User: The target is a bacterial tetratricopeptide repeat protein.

Target sequence: MSAVDGDNPVVRLCAEGMRAEAEGRPQDARALFLQAWELSRDDYEACIAAHYVARHQDSSRDALHWNQTAFDRARAVGDERVLGFQASLLLNLGKSHEDLGAFTEARALYERAFRALDAVPESPYRDIVQGGITRGLERVAIALADT

Starting binder: MSREELRKLLRDNFFQFLFLGTVDDDSDNAAEVLLQGLVAILESVAEELGVEDEDTRELIRELIDELKDAAADFDGDDTVADVFDIFEDIIDRL

Predicted starting complex, target first:
Amino acid sequence: MSAVDGDNPVVRLCAEGMRAEAEGRPQDARALFLQAWELSRDDYEACIAAHYVARHQDSSRDALHWNQTAFDRARAVGDERVLGFQASLLLNLGKSHEDLGAFTEARALYERAFRALDAVPESPYRDIVQGGITRGLERVAIALADT
Amino acid sequence: MSREELRKLLRDNFFQFLFLGTVDDDSDNAAEVLLQGLVAILESVAEELGVEDEDTRELIRELIDELKDAAADFDGDDTVADVFDIFEDIIDRL
């Protein structure tokens, strides 16, 4: 059972933004993601929109802000619709901390992301997210060993 | 399962895969894996869920064959945008 409602207008704007990004139009993608955020009406929609807005920030601090917003809004939903999101949200939040040099925090978030994979159905995309988490843990282990 | 239900199932799963797969540093594999995800969804419909309409069942078999041929031809120049095009064509044909 899918956790995403593909008919939701916020979800559709975010998908249009991903298409624009893949077509080499990042300014169009950013505008679509922000439009989705402005259109959002509840925590579910806000979580989805914030997740995508975070992709197009000029600074790591701003990306952290939006990834934290996405995670917090998912928690506020508090039901099964967002359980499948947790691994990706924690992965991106961990990456945001890593980019700011907060490696202990990043490691903890990546470890939580790995455990959150239990809520993601087996799929090629689960493997992609797991790969991202594993590579993040490896980078952070190296960074922490140097300190 | 009706065509409308099939279109919704495909959209929901495709957009979930986009959400789950938003890791910026692994774009080289994303197109192929997303396409393989579409194949897996259609195969599940054909084998496990079933569809009401015989014309739709035949279309699904044709789509599966077309996607597998496309996947066999994928290389390093194929992008997520190409998979978006394939996905939209599938939806339009349903």

Reply: All structures and binding effects here are computed from modelled interfaces, not measured.

User: The first mutant has leucine in place of the binder's Phe15, glutamate in place of Gln16, isoleucine in place of Phe17 and lysine in place of Phe19. On the target, Phe15 touches Gly6, Val11 and Ala15, Gln16 hydrogen-bonds to Ser2 and Ala3, and Phe17 meets Tyr125. Phe19 sits among the target's Ile48, His51, Tyr52, Phe85, Ser88 and Leu89. What happens?

Reply: It is predicted to bind far more weakly, so the starting design remains the parent sequence. No reliable pose emerges. Charged lysine probably suits that largely nonpolar pocket poorly, but its effect isn't isolated.

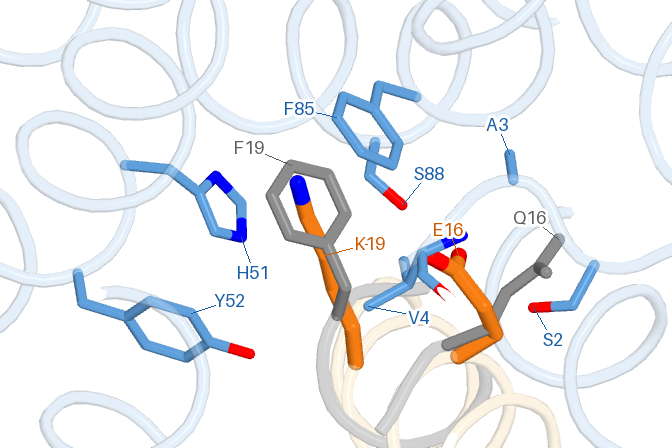
Lysine in place of Phe19 and glutamate in place of Gln16, overlaid on the parent pose near the target's Val4 and Tyr52, with old side chains gray, new ones orange and target residues blue. Only one of the repeated predictions is pictured each time, with dashes for its possible hydrogen bonds; some don't hold up in repeat predictions, and the text doesn't count them.

User: What about histidine in place of Arg11, isoleucine in place of Gln16, alanine in place of Phe17 and phenylalanine in place of Ala81? Arg11 lies near the target's like-charged Arg12, and Ala81 against its Ala22.

Reply: The modelled interface deteriorates sharply, and the placement is too uncertain to show why. The parent sequence stays.

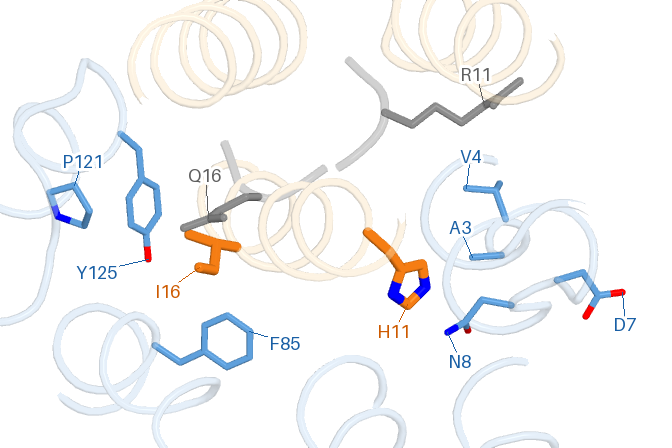
Isoleucine in place of Gln16 and histidine in place of Arg11, with the target's Val4 and Asp7.

User: Next come lysine in place of Arg11, glutamate in place of Leu18, leucine in place of Ala30 and aspartate in place of Glu88. Leu18 grazes the target's Tyr52, Ala30 has no steady partner, and Glu88 pairs with the target's Arg19.

Reply: The set is predicted to be harmless, but is not adopted. Asp88 keeps the salt bridge, Lys11 forms one with the target's Asp7, and Glu18's backbone bonds to its Tyr52. Lost hydrogen bonds to the target's Ser2 and Ala3 may offset these gains.

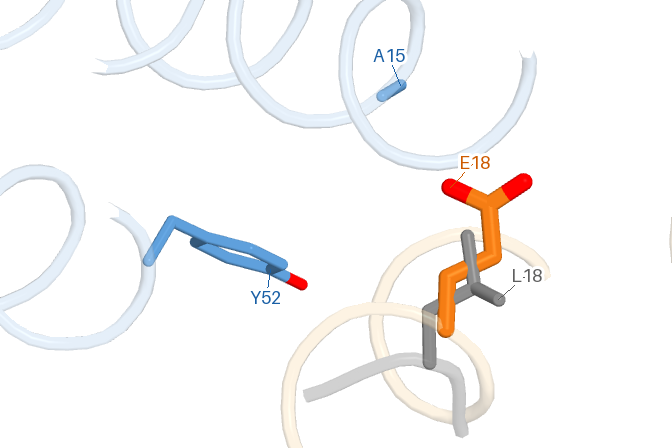
Glutamate in place of Leu18, with the target's Ala15 and Tyr52.

User: And histidine in place of Lys8, leucine in place of Phe15, valine in place of Phe19 and alanine in place of Gly37? Lys8 forms salt bridges with the target's Asp5 and Asp7, while Gly37 skims its Pro124.

Reply: This mutant is predicted to bind much worse and is dropped. With no dependable pose, I can only suspect the loss of a positive charge and the aromatic rings.

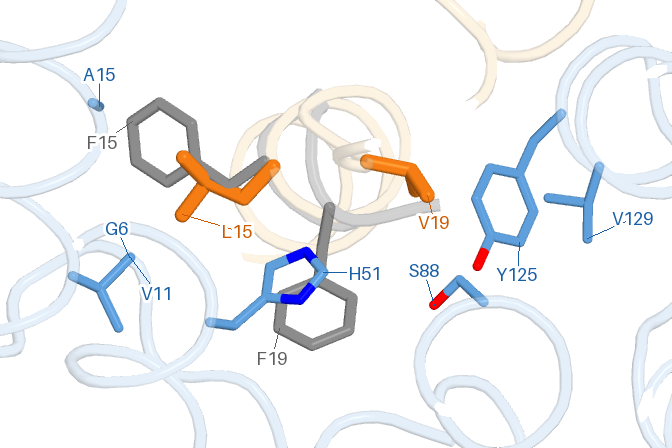
Valine in place of Phe19 and leucine in place of Phe15, with the target's Val11 and His51.

User: What does alanine in place of Val23 do alone? The valine rests on the target's Leu91.

Reply: Predicted binding is about the same, and the parent sequence stays. Alanine still reaches the target's Leu91 and adds its Lys95, so valine's extra bulk seems unnecessary.

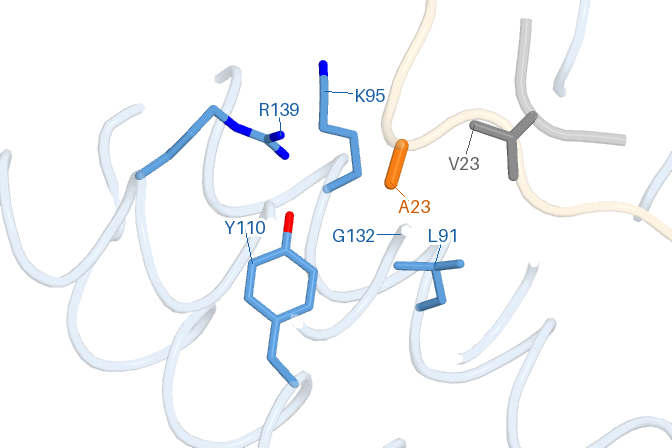
Alanine in place of Val23, the old binder overlaid on the new pose, with the target's Leu91 and Lys95.

User: Now take glutamate in place of Arg11, methionine in place of Phe17, serine in place of Phe19 and tryptophan in place of Val33. Val33 lies against the target's Tyr125 and Ile128.

Reply: There is little predicted change, and nothing carries forward. Ser19 only brushes the pocket, Glu11 and Met17 have no steady partners, and Trp33 keeps valine's. Relieving repulsion from the target's Arg12 might compensate, but the contacts don't really explain why losing Phe19 is tolerated.

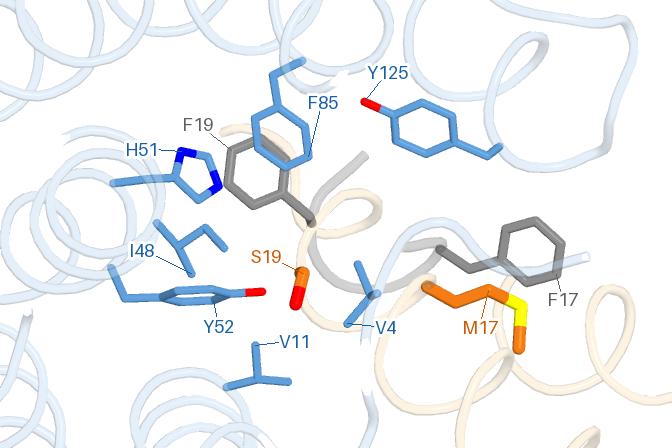
Serine in place of Phe19 and methionine in place of Phe17, with the target's Tyr52 and Tyr125.

User: How about leucine in place of both Gln16 and Phe19, glutamate in place of Asp25 and arginine in place of Leu34? Asp25 pairs with the target's Arg135, and Leu34 has no steady contact.

Reply: Together they are predicted to diminish binding and are discarded. The pose is too doubtful to suggest a cause.

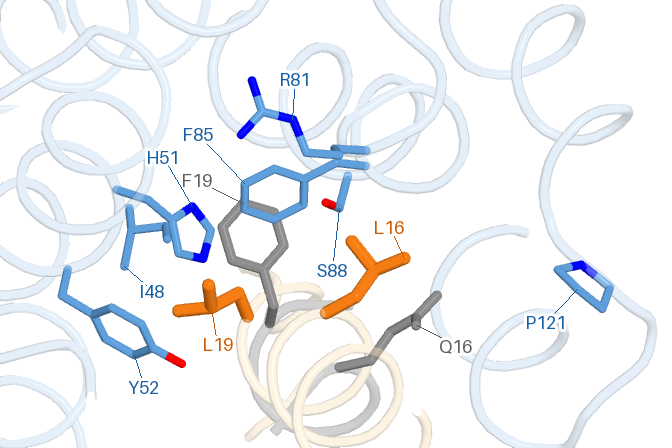
Leucine in place of Phe19 and Gln16, with the target's Tyr52 and Phe85.

User: And valine in place of Ala30, which makes no lasting target contact?

Reply: It is predicted to be neutral and is not kept. Valine only grazes the target's Ile128, probably too lightly to matter.

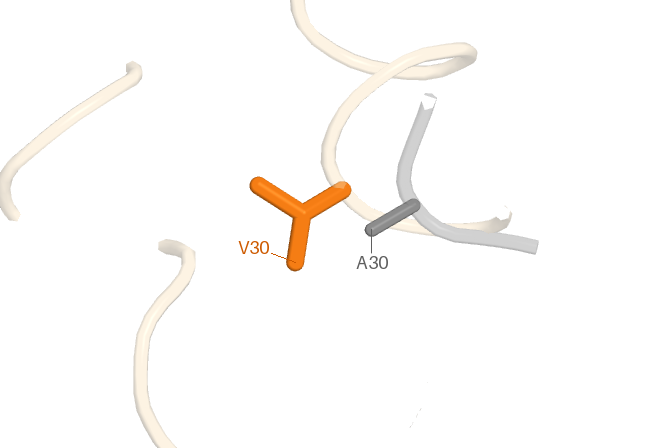
Valine in place of Ala30, with no target residue close enough to draw.

User: What about leucine in place of Asp24, in the second helix and also without a steady partner?

Reply: This mutant is predicted to bind more tightly and becomes the parent sequence. Leucine has no steady contact either, but the binder's Thr22 gains a backbone hydrogen bond to the target's Arg55. The benefit may be indirect, with removal of the charge letting this stretch settle.

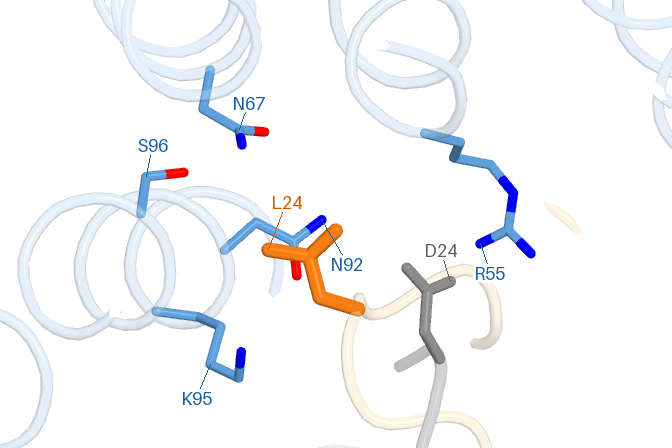
Leucine in place of Asp24, with the target's Arg55, Asn92 and Lys95.

User: Next are methionine in place of Leu20, glycine in place of Asp26, arginine in place of Leu34 and glutamate in place of Val80. Leu20 and, faintly, Leu34 touch the target's Tyr125, Val80 meets its Ala22, and Asp26 has no steady partner.

Reply: The modelled interface deteriorates, so these are dropped. Met20 adds the target's Ile128, but Thr22 loses its new bond. Glycine may loosen the second helix, though any of the substitutions could contribute.

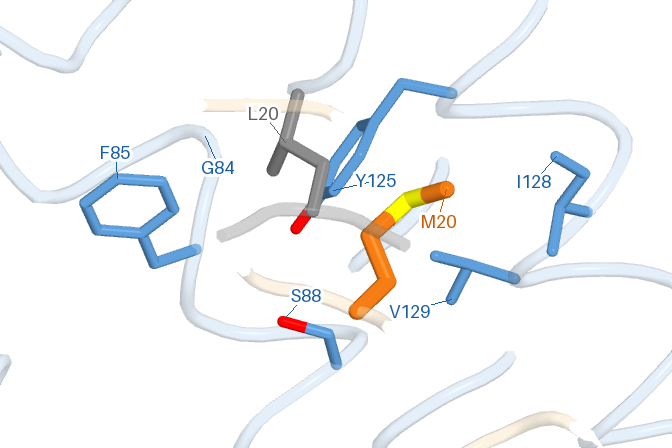
Methionine in place of Leu20, with the target's Tyr125 and Ile128.

User: What about serine in place of Phe17, alanine in place of Val23, glutamine in place of Val33 and aspartate in place of Glu88? On the target, Phe17 touches Tyr125, Val23 touches Ser88 and Leu91, Val33 touches Pro124, Tyr125 and Ile128, and Glu88 pairs with Arg19.

Reply: They are predicted to boost binding greatly, and all enter the parent sequence. Ser17 hardly meets the target's Tyr125, Ala23 and Gln33 lie against its Ile128, and Asp88 keeps the salt bridge. The backbones of Leu18 and Phe19 gain hydrogen bonds to the target's Tyr52 and Ser88, respectively. Smaller side chains may let the loop reseat, but no single substitution can take the credit.

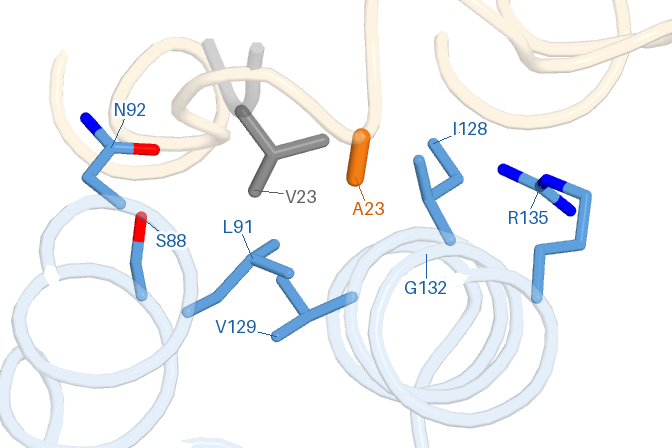
Alanine in place of Val23, with the target's Leu91 and Ile128.

User: And alanine in place of Thr22? The threonine now touches the target's Lys95 and makes a backbone hydrogen bond to its Asn92.

Reply: The mutant is predicted to bind far worse, so threonine stays. Ala22 moves to the target's His51, Tyr52 and Arg55, while Phe19 loses its packing on Tyr52 and its bond to Ser88. Threonine's branched, polar side chain probably helps hold the neighbouring loop in position.

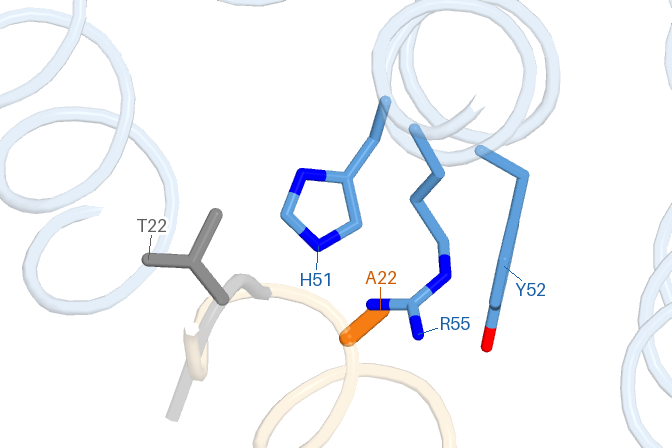
Alanine in place of Thr22, the old binder overlaid on the new pose, with the target's His51, Tyr52 and Arg55.

User: What does leucine in place of Gln16 do alone? Glutamine now lies against the target's Ala3 and Val4.

Reply: It is predicted to be harmful and is not kept. Leucine retains those contacts and adds the target's Phe85, while the binder's Gln36 loses the target's Pro124. The contacts offer no clear explanation.

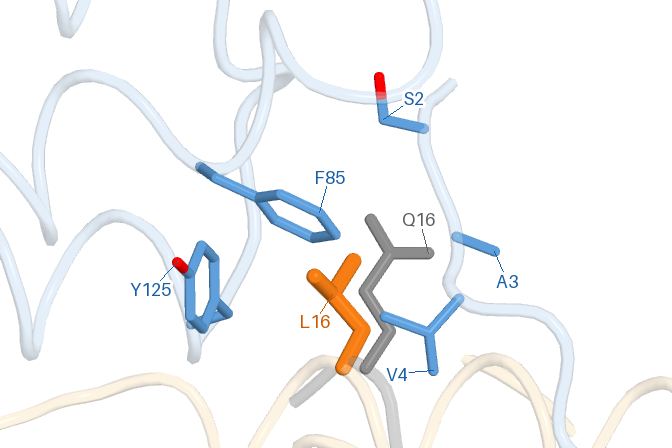
Leucine in place of Gln16, with the target's Ala3, Val4 and Phe85.

User: And glutamate in place of Leu24, which lightly touches the target's Met18 and Arg55?

Reply: Predicted binding weakens, so leucine stays. Glutamate hydrogen-bonds to the target's Ser88 and Asn92 and lies against its Leu91, Ile128 and Val129. However, the binder's Asp26 loses a backbone bond to the target's Arg135 and a salt bridge to its Arg139. As with aspartate, an acid here seems to disturb the local fit.

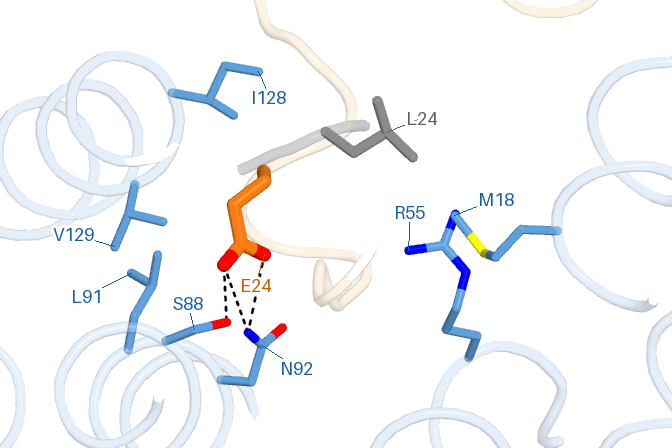
Glutamate in place of Leu24, with the target's Ser88, Asn92 and Ile128.

User: Next come alanine in place of Gln16, tyrosine in place of Phe19, alanine in place of Gly21 and phenylalanine in place of Val80. Phe19 fills its pocket, and Gly21's backbone bonds to the target's His51, Arg55 and Ser88.

Reply: The modelled interface deteriorates greatly, and the parent sequence stays. Ala21 has no steady contact, Tyr19 loses the target's Ser88 and Leu89, and Thr22 leaves the target's Asn92 and Lys95. The loop may need glycine's flexibility and have little room for a hydroxyl on the ring, though neither is tested alone.

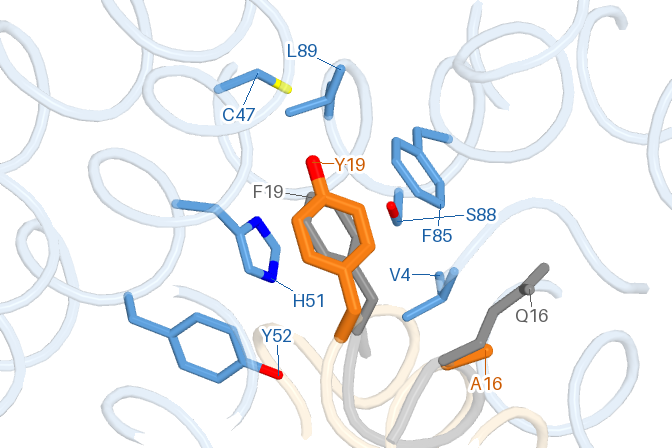
Tyrosine in place of Phe19 and alanine in place of Gln16, with the target's Val4, Tyr52 and Phe85.

User: How about glutamine in place of Asp12, tyrosine in place of Gln16, phenylalanine in place of Leu18 and leucine in place of Phe19? Asp12 bonds to the backbone of the target's Gly6, and Leu18 touches its Ala15 and bonds to its Tyr52.

Reply: This mutant is predicted to bind much more weakly and is discarded. Tyr16 reaches the target's Val4 and Phe85, but Gln12, Phe18 and Leu19 make only glancing contacts. The vacated pocket and lost hydrogen bonds are plausible causes.

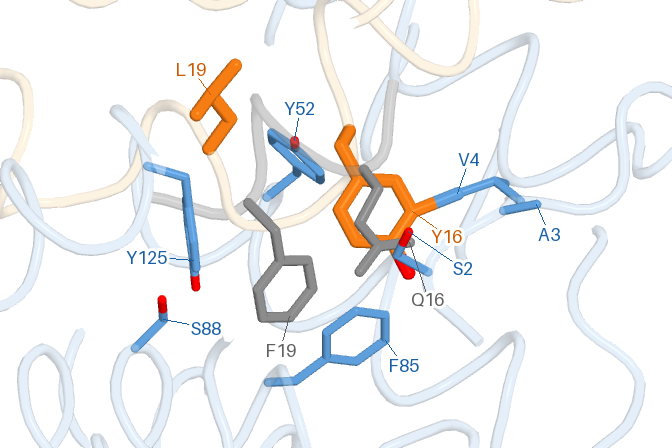
Leucine in place of Phe19 and tyrosine in place of Gln16, with the target's Val4, Tyr52 and Phe85.

User: And tyrosine in place of Phe15, which rests on the target's Gly6, Val11 and Ala15?

Reply: It is predicted to be harmless but no improvement, so phenylalanine stays. Tyrosine keeps those contacts and adds the target's Arg12, suggesting either ring fits.

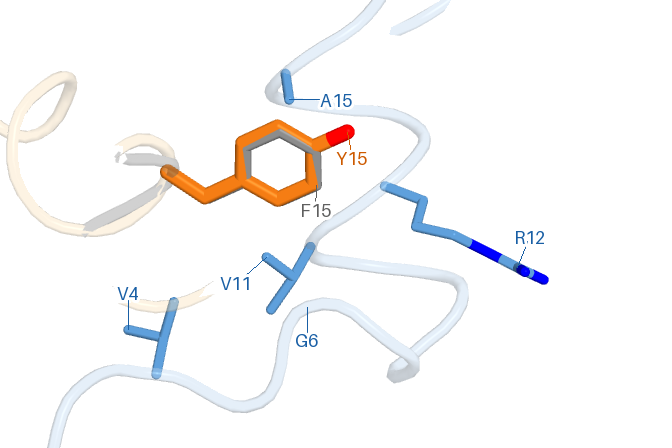
Tyrosine in place of Phe15, with the target's Val11, Arg12 and Ala15.

User: Which design is best overall, and what does this target want?

Reply: The best carries Ser17, Ala23, Leu24, Gln33 and Asp88, and is predicted to bind far better than the start.

Final binder: MSREELRKLLRDNFFQSLFLGTALDDSDNAAEQLLQGLVAILESVAEELGVEDEDTRELIRELIDELKDAAADFDGDDTVADVFDIFDDIIDRL

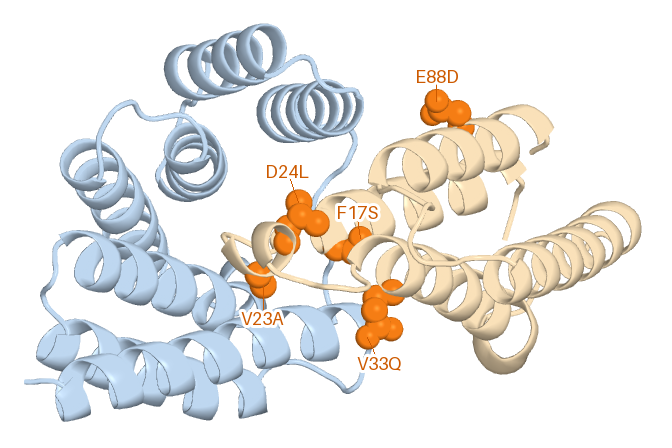
The final complex, target pale blue and binder pale orange, with changed side chains as orange spheres.

The predictions favor a closely seated loop, with the binder's Phe19 in the pocket around the target's Tyr52 and Phe85, Gly21 making backbone hydrogen bonds, and Thr22 beside the target's Asn92 and Lys95. Threonine has the clearest individual support, whereas Phe19 is replaced only in combinations, one of them tolerated.

Around that loop, they favor an aromatic ring at binder position 15, glutamine at 16 and leucine at 24. Small residues at 17 and 23 and glutamine at 33 are favored as a group. In the model, nonpolar binder residues 80, 81 and 84 cover the target's Met18, Arg19 and Ala22. Complementary charges complete the interface, with Lys8 facing the target's Asp5 and Asp7, and acids at 25, 26 and 88 facing its arginines.

The predictions argue against alanine at 22, leucine at 16 and an acid at 24, even where these bring new contacts.